# Minibinder design against a Flavobacteriales NUDIX domain-containing protein

The target is a NUDIX domain-containing protein from Flavobacteriales.

Target sequence: MKELNSFNVRVYAICENQGKILTVYEYHNEELYCKFPGGGLEFGEGVLDCLHREFMEELNVKIEITGHLYTQEDYLESIFDGGQILIIYYTARILDPENLMVNTEDINRLEWTDLNENPFKFLTDKIALQKLREKYFKSLDFIL

Starting binder: QENFTFGSFLEYLKGLSPENKKEAARKFKAMLLDAEENGKSYAKVVEEQMKLVERVKEAEAAQ

Here is the predicted structure of the unmutated complex.
Amino acid sequence: MKELNSFNVRVYAICENQGKILTVYEYHNEELYCKFPGGGLEFGEGVLDCLHREFMEELNVKIEITGHLYTQEDYLESIFDGGQILIIYYTARILDPENLMVNTEDINRLEWTDLNENPFKFLTDKIALQKLREKYFKSLDFIL
Amino acid sequence: QENFTFGSFLEYLKGLSPENKKEAARKFKAMLLDAEENGKSYAKVVEEQMKLVERVKEAEAAQ
């Protein structure tokens, strides 16, 4: 049973490999939405525990979390359940990519999406992608 | 073999001369900006740059 008008924390990780990012497609009200992998924080766990659990549950992989990327700054409600949400984005790498597979009915498919694409419908995901690009260009500028 | 990331491109430059590191980074940035402007794949740019860096490493090792 969904909690309406609740406050939920959601945690996602961006896994980039060779210019592509790992994306998943989930159904919401019979539409597919492109998202980064992750999910809702549960009582009794930290945000990093949440990422490890969600990647194992959803995608059957272990990850190394490599850093914080972006915490959503604006007020946000879920358009599907009416709860207020706070979203936190990390970067991570997959430790055992040979095990990567869709491991839950909630995910229709996974894709490695080119970093120059923007398939996301939600503004917070678009911002997180831009923060990743800015981080990468800054690292190149440091050498120059 | 190992996970290669856009960010680890800088670590991939390890061992190159300072001048070749700078040139590799300049070329990589220019190719990424061109890809962004013309709707090209970042993944292809990364792949091409990795091959180029490997050739530079081989040339430096041979001198």
């Amino acid at each position: 049973m969904k909690e309406l008008n609740s406050f939920n924390v959601r945690v996602y990780a961006i896994c980039e490999n060779q210019g592509k990012i790992l994306t998943v497609y989930e159904y919401h009200n019979e539409e597919l939405y492109c998202k980064f992998p992750g999910g809702g924080l549960e009582f009794g766990e930290g945000v990093l525990d949440c990422l490890h659990r969600e990647f194992m549950e959803e995608l059957n992989v272990k990850i190394e979390i490599t850093g914080h990327l972006y915490t959503q700054e604006d007020y946000l409600e879920s358009i599907f359940d009416g709860g207020q949400i706070l979203i936190i984005y990390y970067t991570a790498r997959i430790l055992d990519p040979e095990n990567l597979m869709v491991n839950t009915e909630d995910i229709n498919r996974l894709e490695w999406t080119d970093l120059n694409e923007n398939p996301f419908k939600f503004l917070t995901d678009k911002i997180a992608l831009q923060k990743l690009r800015e981080k990468y260009f800054k690292s190149l500028d440091f050498i120059l | 073999q190992e996970n290669f990331t856009f960010g680890s491109f800088l670590e991939y430059l390890k061992g190159l001369s300072p001048e070749n590191k700078k040139e590799a980074a300049r070329k990589f940035k220019a190719m990424l900006l061109d890809a962004e402007e013309n709707g090209k794949s970042y993944a292809k740019v990364v792949e091409e740059q990795m091959k180029l860096v490997e050739r530079v490493k081989e040339a430096e090792a041979a001198q």

Nothing here has been measured: all structures and effects on binding are computed predictions.

Variant 1. With F9→I, R26→I and F28→R, predicted affinity is far lower than that of the starting design. Binder F9 in helix 1 and F28 in helix 2 originally rest against target L140, while binder R26 only grazes target L144. The variant cannot be placed reliably, so its contacts are unknown. A charged arginine beside the target's leucine is a plausible cost, though any of the substitutions could contribute.

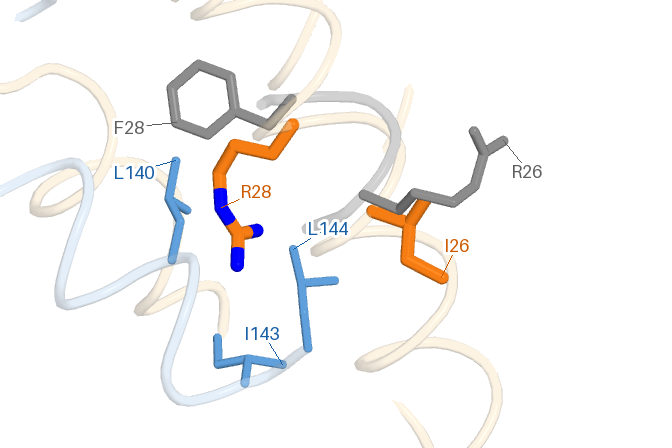
F28→R and R26→I are overlaid on the earlier pose near target L140, I143 and L144, with old side chains gray, new ones orange and target residues blue. In every panel, a dashed line is a polar contact in that particular model; only those that persist from model to model count as bonds in the text.

Variant 2. Relative to the starting design, G7→Y with K22→L is predicted to bind worse. In helix 1, the new tyrosine lies against target K135 and Y136 and hydrogen-bonds to S139, where glycine made little contact. The leucine in helix 2 meets target L144 more fully than lysine did. These added contacts do not explain the loss.

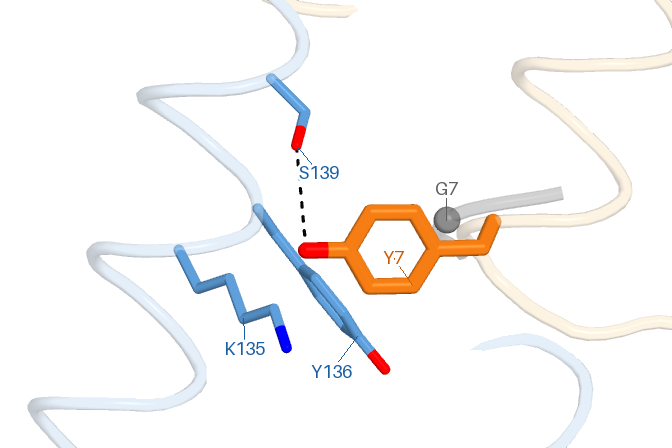
G7→Y is shown with target K135, Y136 and S139.

Variant 3. The combination F4→L, K40→G and Y42→F is likely a wash for modelled binding, and the starting design stays. Binder L4 keeps a backbone hydrogen bond to target Q18 and trades packing there for a bond to N17. Binder G40 still bonds to target N116. In helix 3, binder F42 retains the backbone bond to target D114 and the packing against L115 and N116, suggesting that the tyrosine hydroxyl is dispensable.

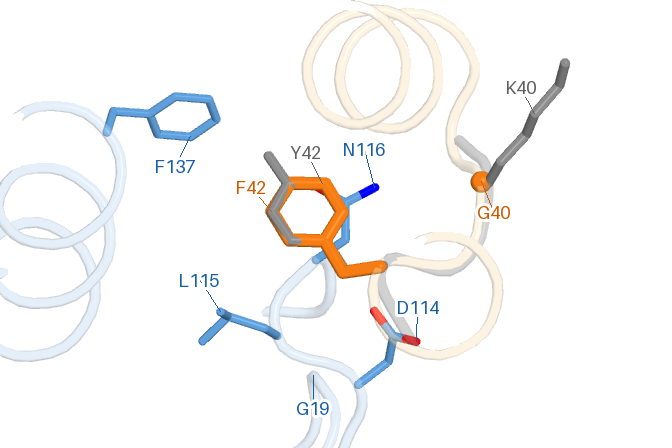
Y42→F and K40→G are shown with target G19, D114, L115, N116 and F137.

Variant 4. If T5→K, A35→Y and K40→H are introduced, the predicted result is severely impaired binding. Beforehand, binder loop residue T5 sits against target E16, and the backbones of binder A35 and K40 both hydrogen-bond to target N116. No dependable complex emerges afterward. A tyrosine may be too bulky for this close approach, but its effect is not isolated.

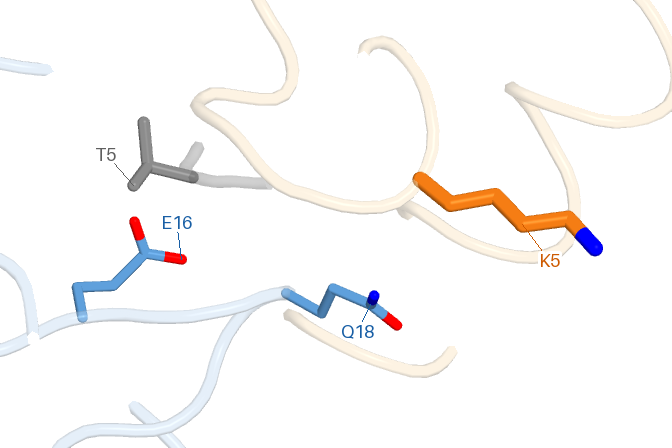
T5→K is overlaid on the earlier pose beside target E16 and Q18.

Variant 5. After L10→G, A25→F and R26→K, the binder is expected to hold the target far more loosely than the starting design does. In helix 2, binder F25 adds target L140 to the alanine's contacts with I143 and L144, and binder position 26 stays peripheral. Glycine gives up the leucine's packing against target S139 and I143. It may also destabilize helix 1, which could outweigh anything the new ring adds.

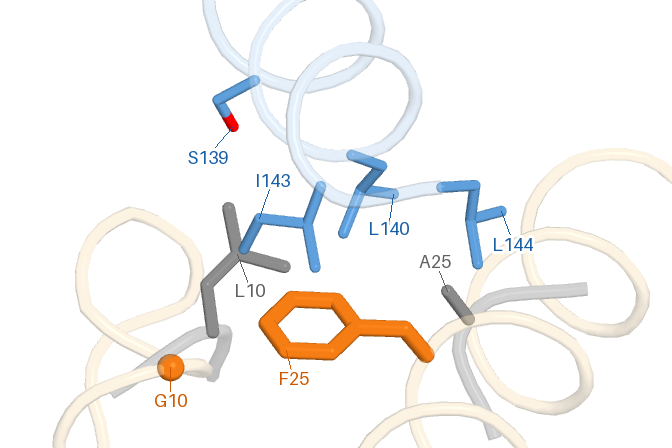
A25→F and L10→G are shown with target S139, L140, I143 and L144.

Variant 6. With E2→D and L10→F, computed affinity seems about the same as that of the starting design, so neither is kept. Binder position 2 has no lasting target contact with either side chain. Binder F10 covers target S139 and I143 as leucine did, which suggests that this site accepts either large hydrophobic residue.

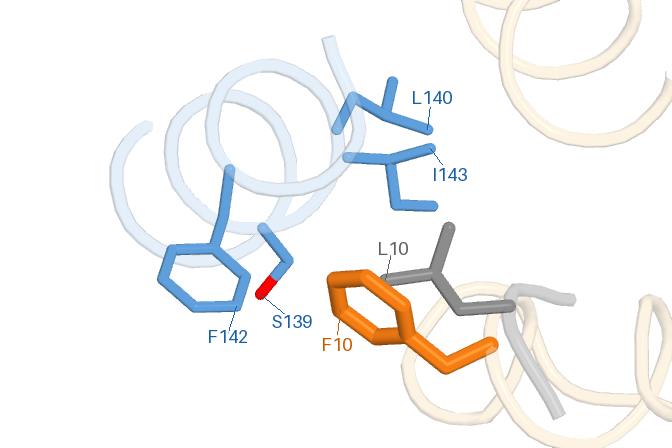
L10→F is shown with target S139, L140, F142 and I143.

Variant 7. Compared with the starting design, a binder carrying F4→W, A25→E and A43→S is predicted to bind far worse. Originally, binder F4 contacts target Q18, binder A25 nestles against target I143 and L144, and binder A43 meets target K20 and D114. The variant has no trustworthy placement. One possible reason is that glutamate brings a charge against nonpolar side chains.

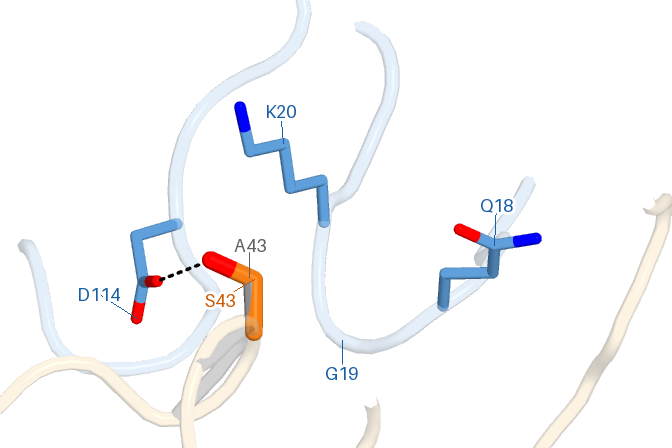
A43→S is shown with target Q18, G19, K20 and D114.

Variant 8. Together, F4→Q, L33→Q and V46→F are likely an improvement in modelled binding, and this becomes the best design so far. Binder Q4 keeps its backbone pairing with target Q18 and adds a further hydrogen bond to it. In helix 3, binder F46 extends beyond target Q18 to G19 and Y136, while binder Q33 still leans on target F137. Elsewhere, binder L10 draws back from target S139 and I143. A polar partner for glutamine and the ring's longer reach may both help, but their effects cannot be separated.

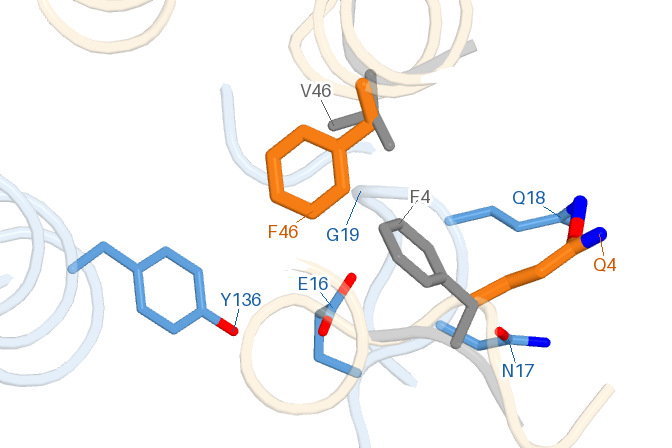
F4→Q and V46→F are shown with target E16, N17, Q18, G19 and Y136.

Variant 9. If Y12→D and R26→E are introduced, the prediction is essentially no change in binding, and neither is carried forward. Binder position 12 in helix 1 makes no persistent target contact before or after. Binder E26 settles against target L144, which arginine only brushed. Both positions appear to tolerate a negative charge, at least in combination.

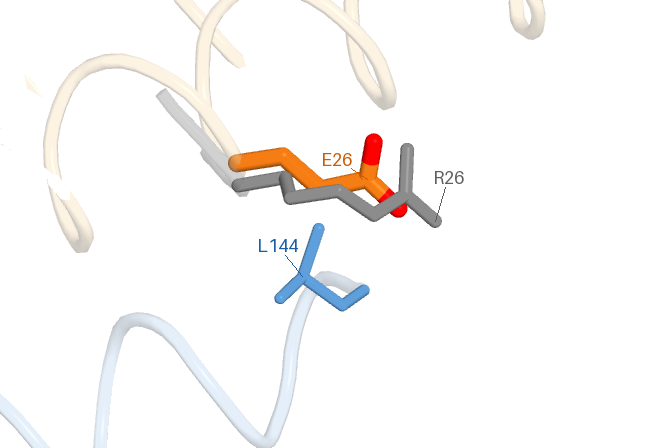
R26→E is shown beside target L144.

Variant 10. After F6→L, S41→R and Y42→R, the binder's predicted grip is far looser than that of the best design so far. In that design, binder F6 lies against target Y136, S139 and L140, and binder S41 hydrogen-bonds to target D114. Binder Y42 fits among target G19, L115, N116 and R133. The variant's position is too uncertain to give contacts, but removing both rings plausibly strips away important packing.

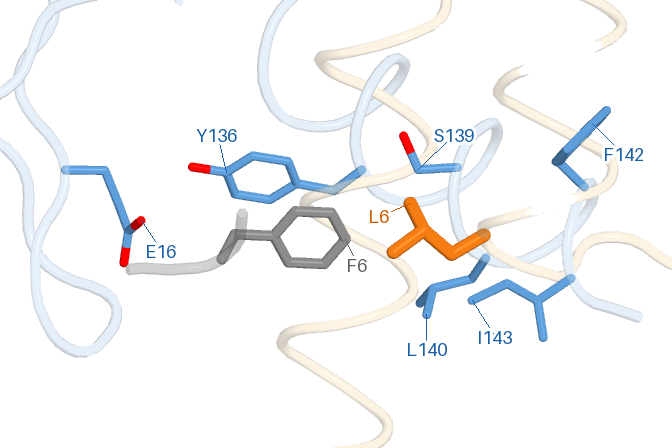
F6→L is overlaid on the earlier pose near target E16, Y136, S139, L140, F142 and I143.

Variant 11. With K14→M and R26→E, computed affinity appears lower than that of the best design so far. Binder M14 in helix 1 gains contact with target I143, and binder E26 again rests on target L144. Farther away, binder Q4 loses its extra hydrogen bond to target Q18, and binder T5 leaves target E16. Those loop losses may matter, though neither substitution can be singled out as their cause.

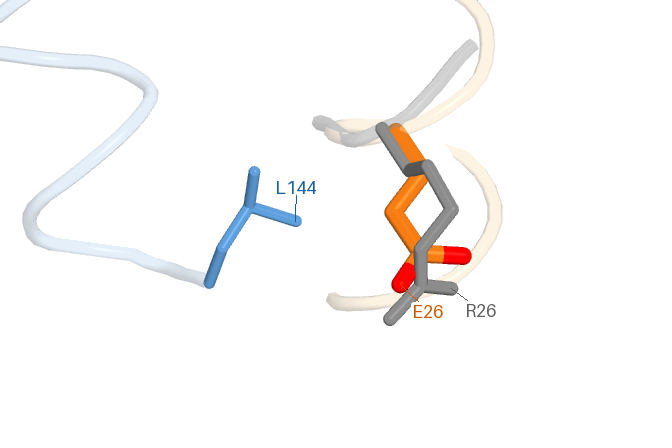
R26→E is shown next to target L144.

Variant 12. Relative to the best design so far, G7→E with L10→F is predicted to bind better, and both are kept. Binder E7 forms a salt bridge with target K135, where glycine had no stable contact. Binder F10 presses against target Y136, S139, L140 and I143, a surface that leucine was only skimming. Since L10→F was part of the neutral variant 6, the charge pair is a tempting explanation, but the ring may count for more in this changed background.

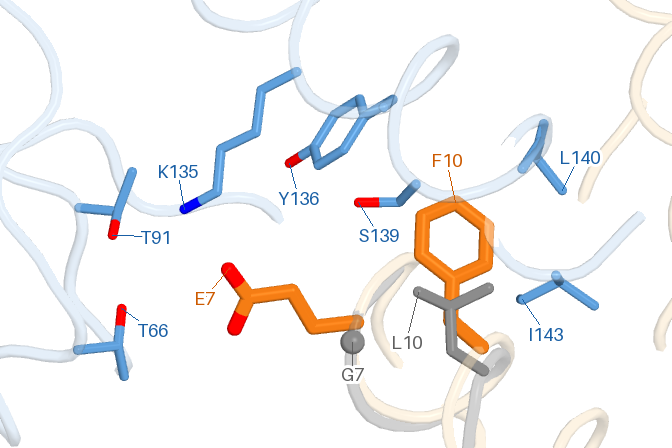
L10→F and G7→E are shown with target T66, T91, K135, Y136, S139, L140 and I143.

Variant 13. F10→H with Y42→N is likely a major setback for predicted binding. Binder F10 had covered the patch around target L140 and I143, and binder Y42 had lain against target L115 and N116. No reliable arrangement is found for the variant. Smaller, more polar side chains probably cover these hydrophobic residues poorly.

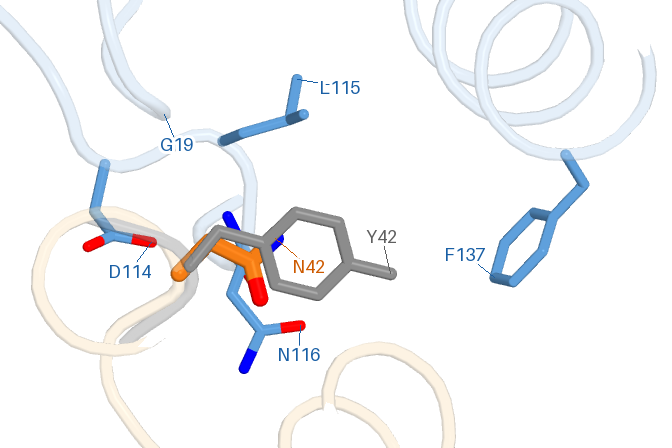
Y42→N is shown with target G19, D114, L115, N116 and F137.

Variant 14. If F28→L, K29→R and Y42→E are introduced, binding is expected to suffer greatly. The binder shifts on the target. Its R29 preserves the salt bridge to target D141 but lacks the lysine's packing against F137, and binder L28 no longer reaches target L140. Binder E42 loses the tyrosine's contacts with target D114, L115 and N116, perhaps in part because the aspartate repels it.

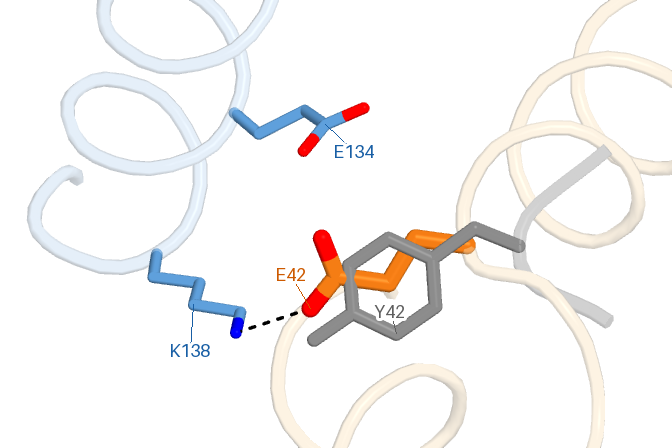
Y42→E is shown near target E134 and K138, with the old binder overlaid on the new pose.

Variant 15. After Q4→T, L13→V and K21→F, the modelled binder holds on far more loosely than the best design so far. Binder T4 loses the backbone pairing with target Q18, and hydrogen bonding to target E16 passes from binder F6 to T5. The shorter binder V13 loses target I143, while binder F21 keeps the lysine's contact with it. The N-terminal loop appears to slip out of register, which may account for much of the drop.

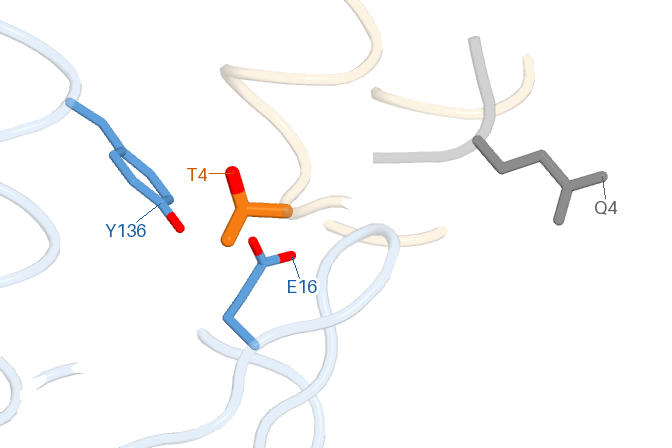
Q4→T is shown near target E16 and Y136, with the old binder overlaid on the new pose.

Variant 16. With Q4→P and Y42→Q, predicted affinity is far below that of the best design so far. Binder P4 retains a backbone bond with target Q18. Binder Q42 keeps the contacts with target D114, L115 and N116, even adding a hydrogen bond to N116, while binder L13 and K14 come away from target I143. The contacts hardly explain so large a loss; the missing aromatic surface or a stiffer loop could contribute.

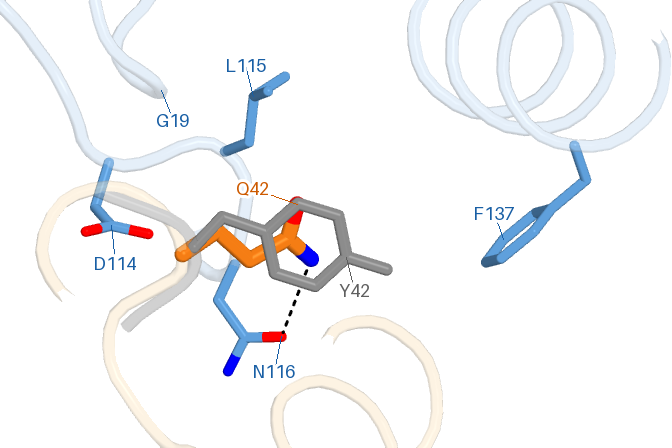
Y42→Q is shown with target G19, D114, L115, N116 and F137.

Variant 17. Relative to the best design so far, the combination Q1→S, K14→M and M50→K is predicted to bind better, and it is kept. Binder position 1 remains without a lasting contact, binder M14 meets target I143 as lysine did, and binder K50 in helix 3 just reaches target Q18. Binder F6 exchanges packing against target E16, G19 and L115 for S139 and L140. The contacts offer no clear cause, and K14→M also appeared in the unfavorable variant 11.

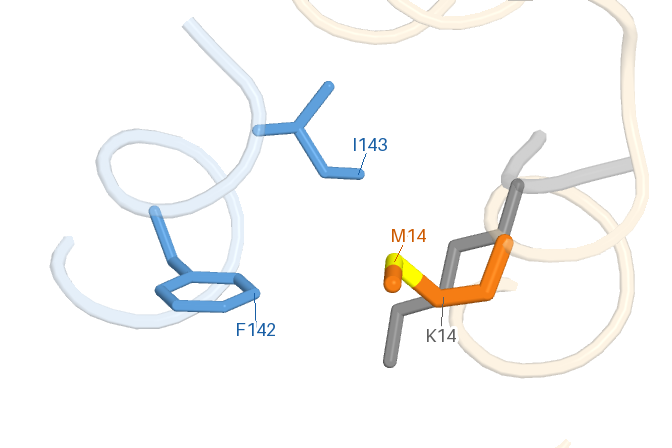
K14→M is shown with target F142 and I143.

Variant 17 is the best design overall, with a confidently modelled interface and far better predicted binding than the start. It carries Q1→S, F4→Q, G7→E, L10→F, K14→M, L33→Q, V46→F and M50→K.

Final binder: SENQTFESFFEYLMGLSPENKKEAARKFKAMLQDAEENGKSYAKVFEEQKKLVERVKEAEAAQ

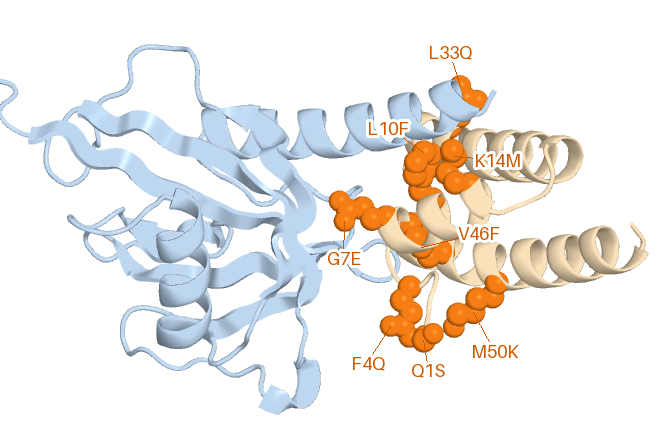
The final complex has the target in pale blue and the binder in pale orange, with side chains that differ from the start as orange spheres.

The predictions favor hydrophobic cover for the target's C-terminal helix, especially Y136, F137, L140 and I143. The binder supplies it through phenylalanines at 6, 10 and 28, supported by L13, M14, a small A25 and L32. Complementary charges border this patch, with binder E7, K29 and E36 pairing with target K135, D141 and R133, respectively.

They also favor keeping the backbone hydrogen bonds from binder Q4 and F6 to target Q18 and E16, and from binder A35, K40, Y42 and A43 to target N116 and D114. Binder position 42 does best with tyrosine or phenylalanine against target L115, and a phenylalanine at binder position 46 suits target Q18 and G19.

Because substitutions come in groups, the cautions about single positions are inferences. In the binder, the predictions argue against charged or amide side chains at 42, glycine or histidine at 10, loss of the rings at 6 and 28, bulk or charge at 25, and changes that pull the N-terminal loop out of register.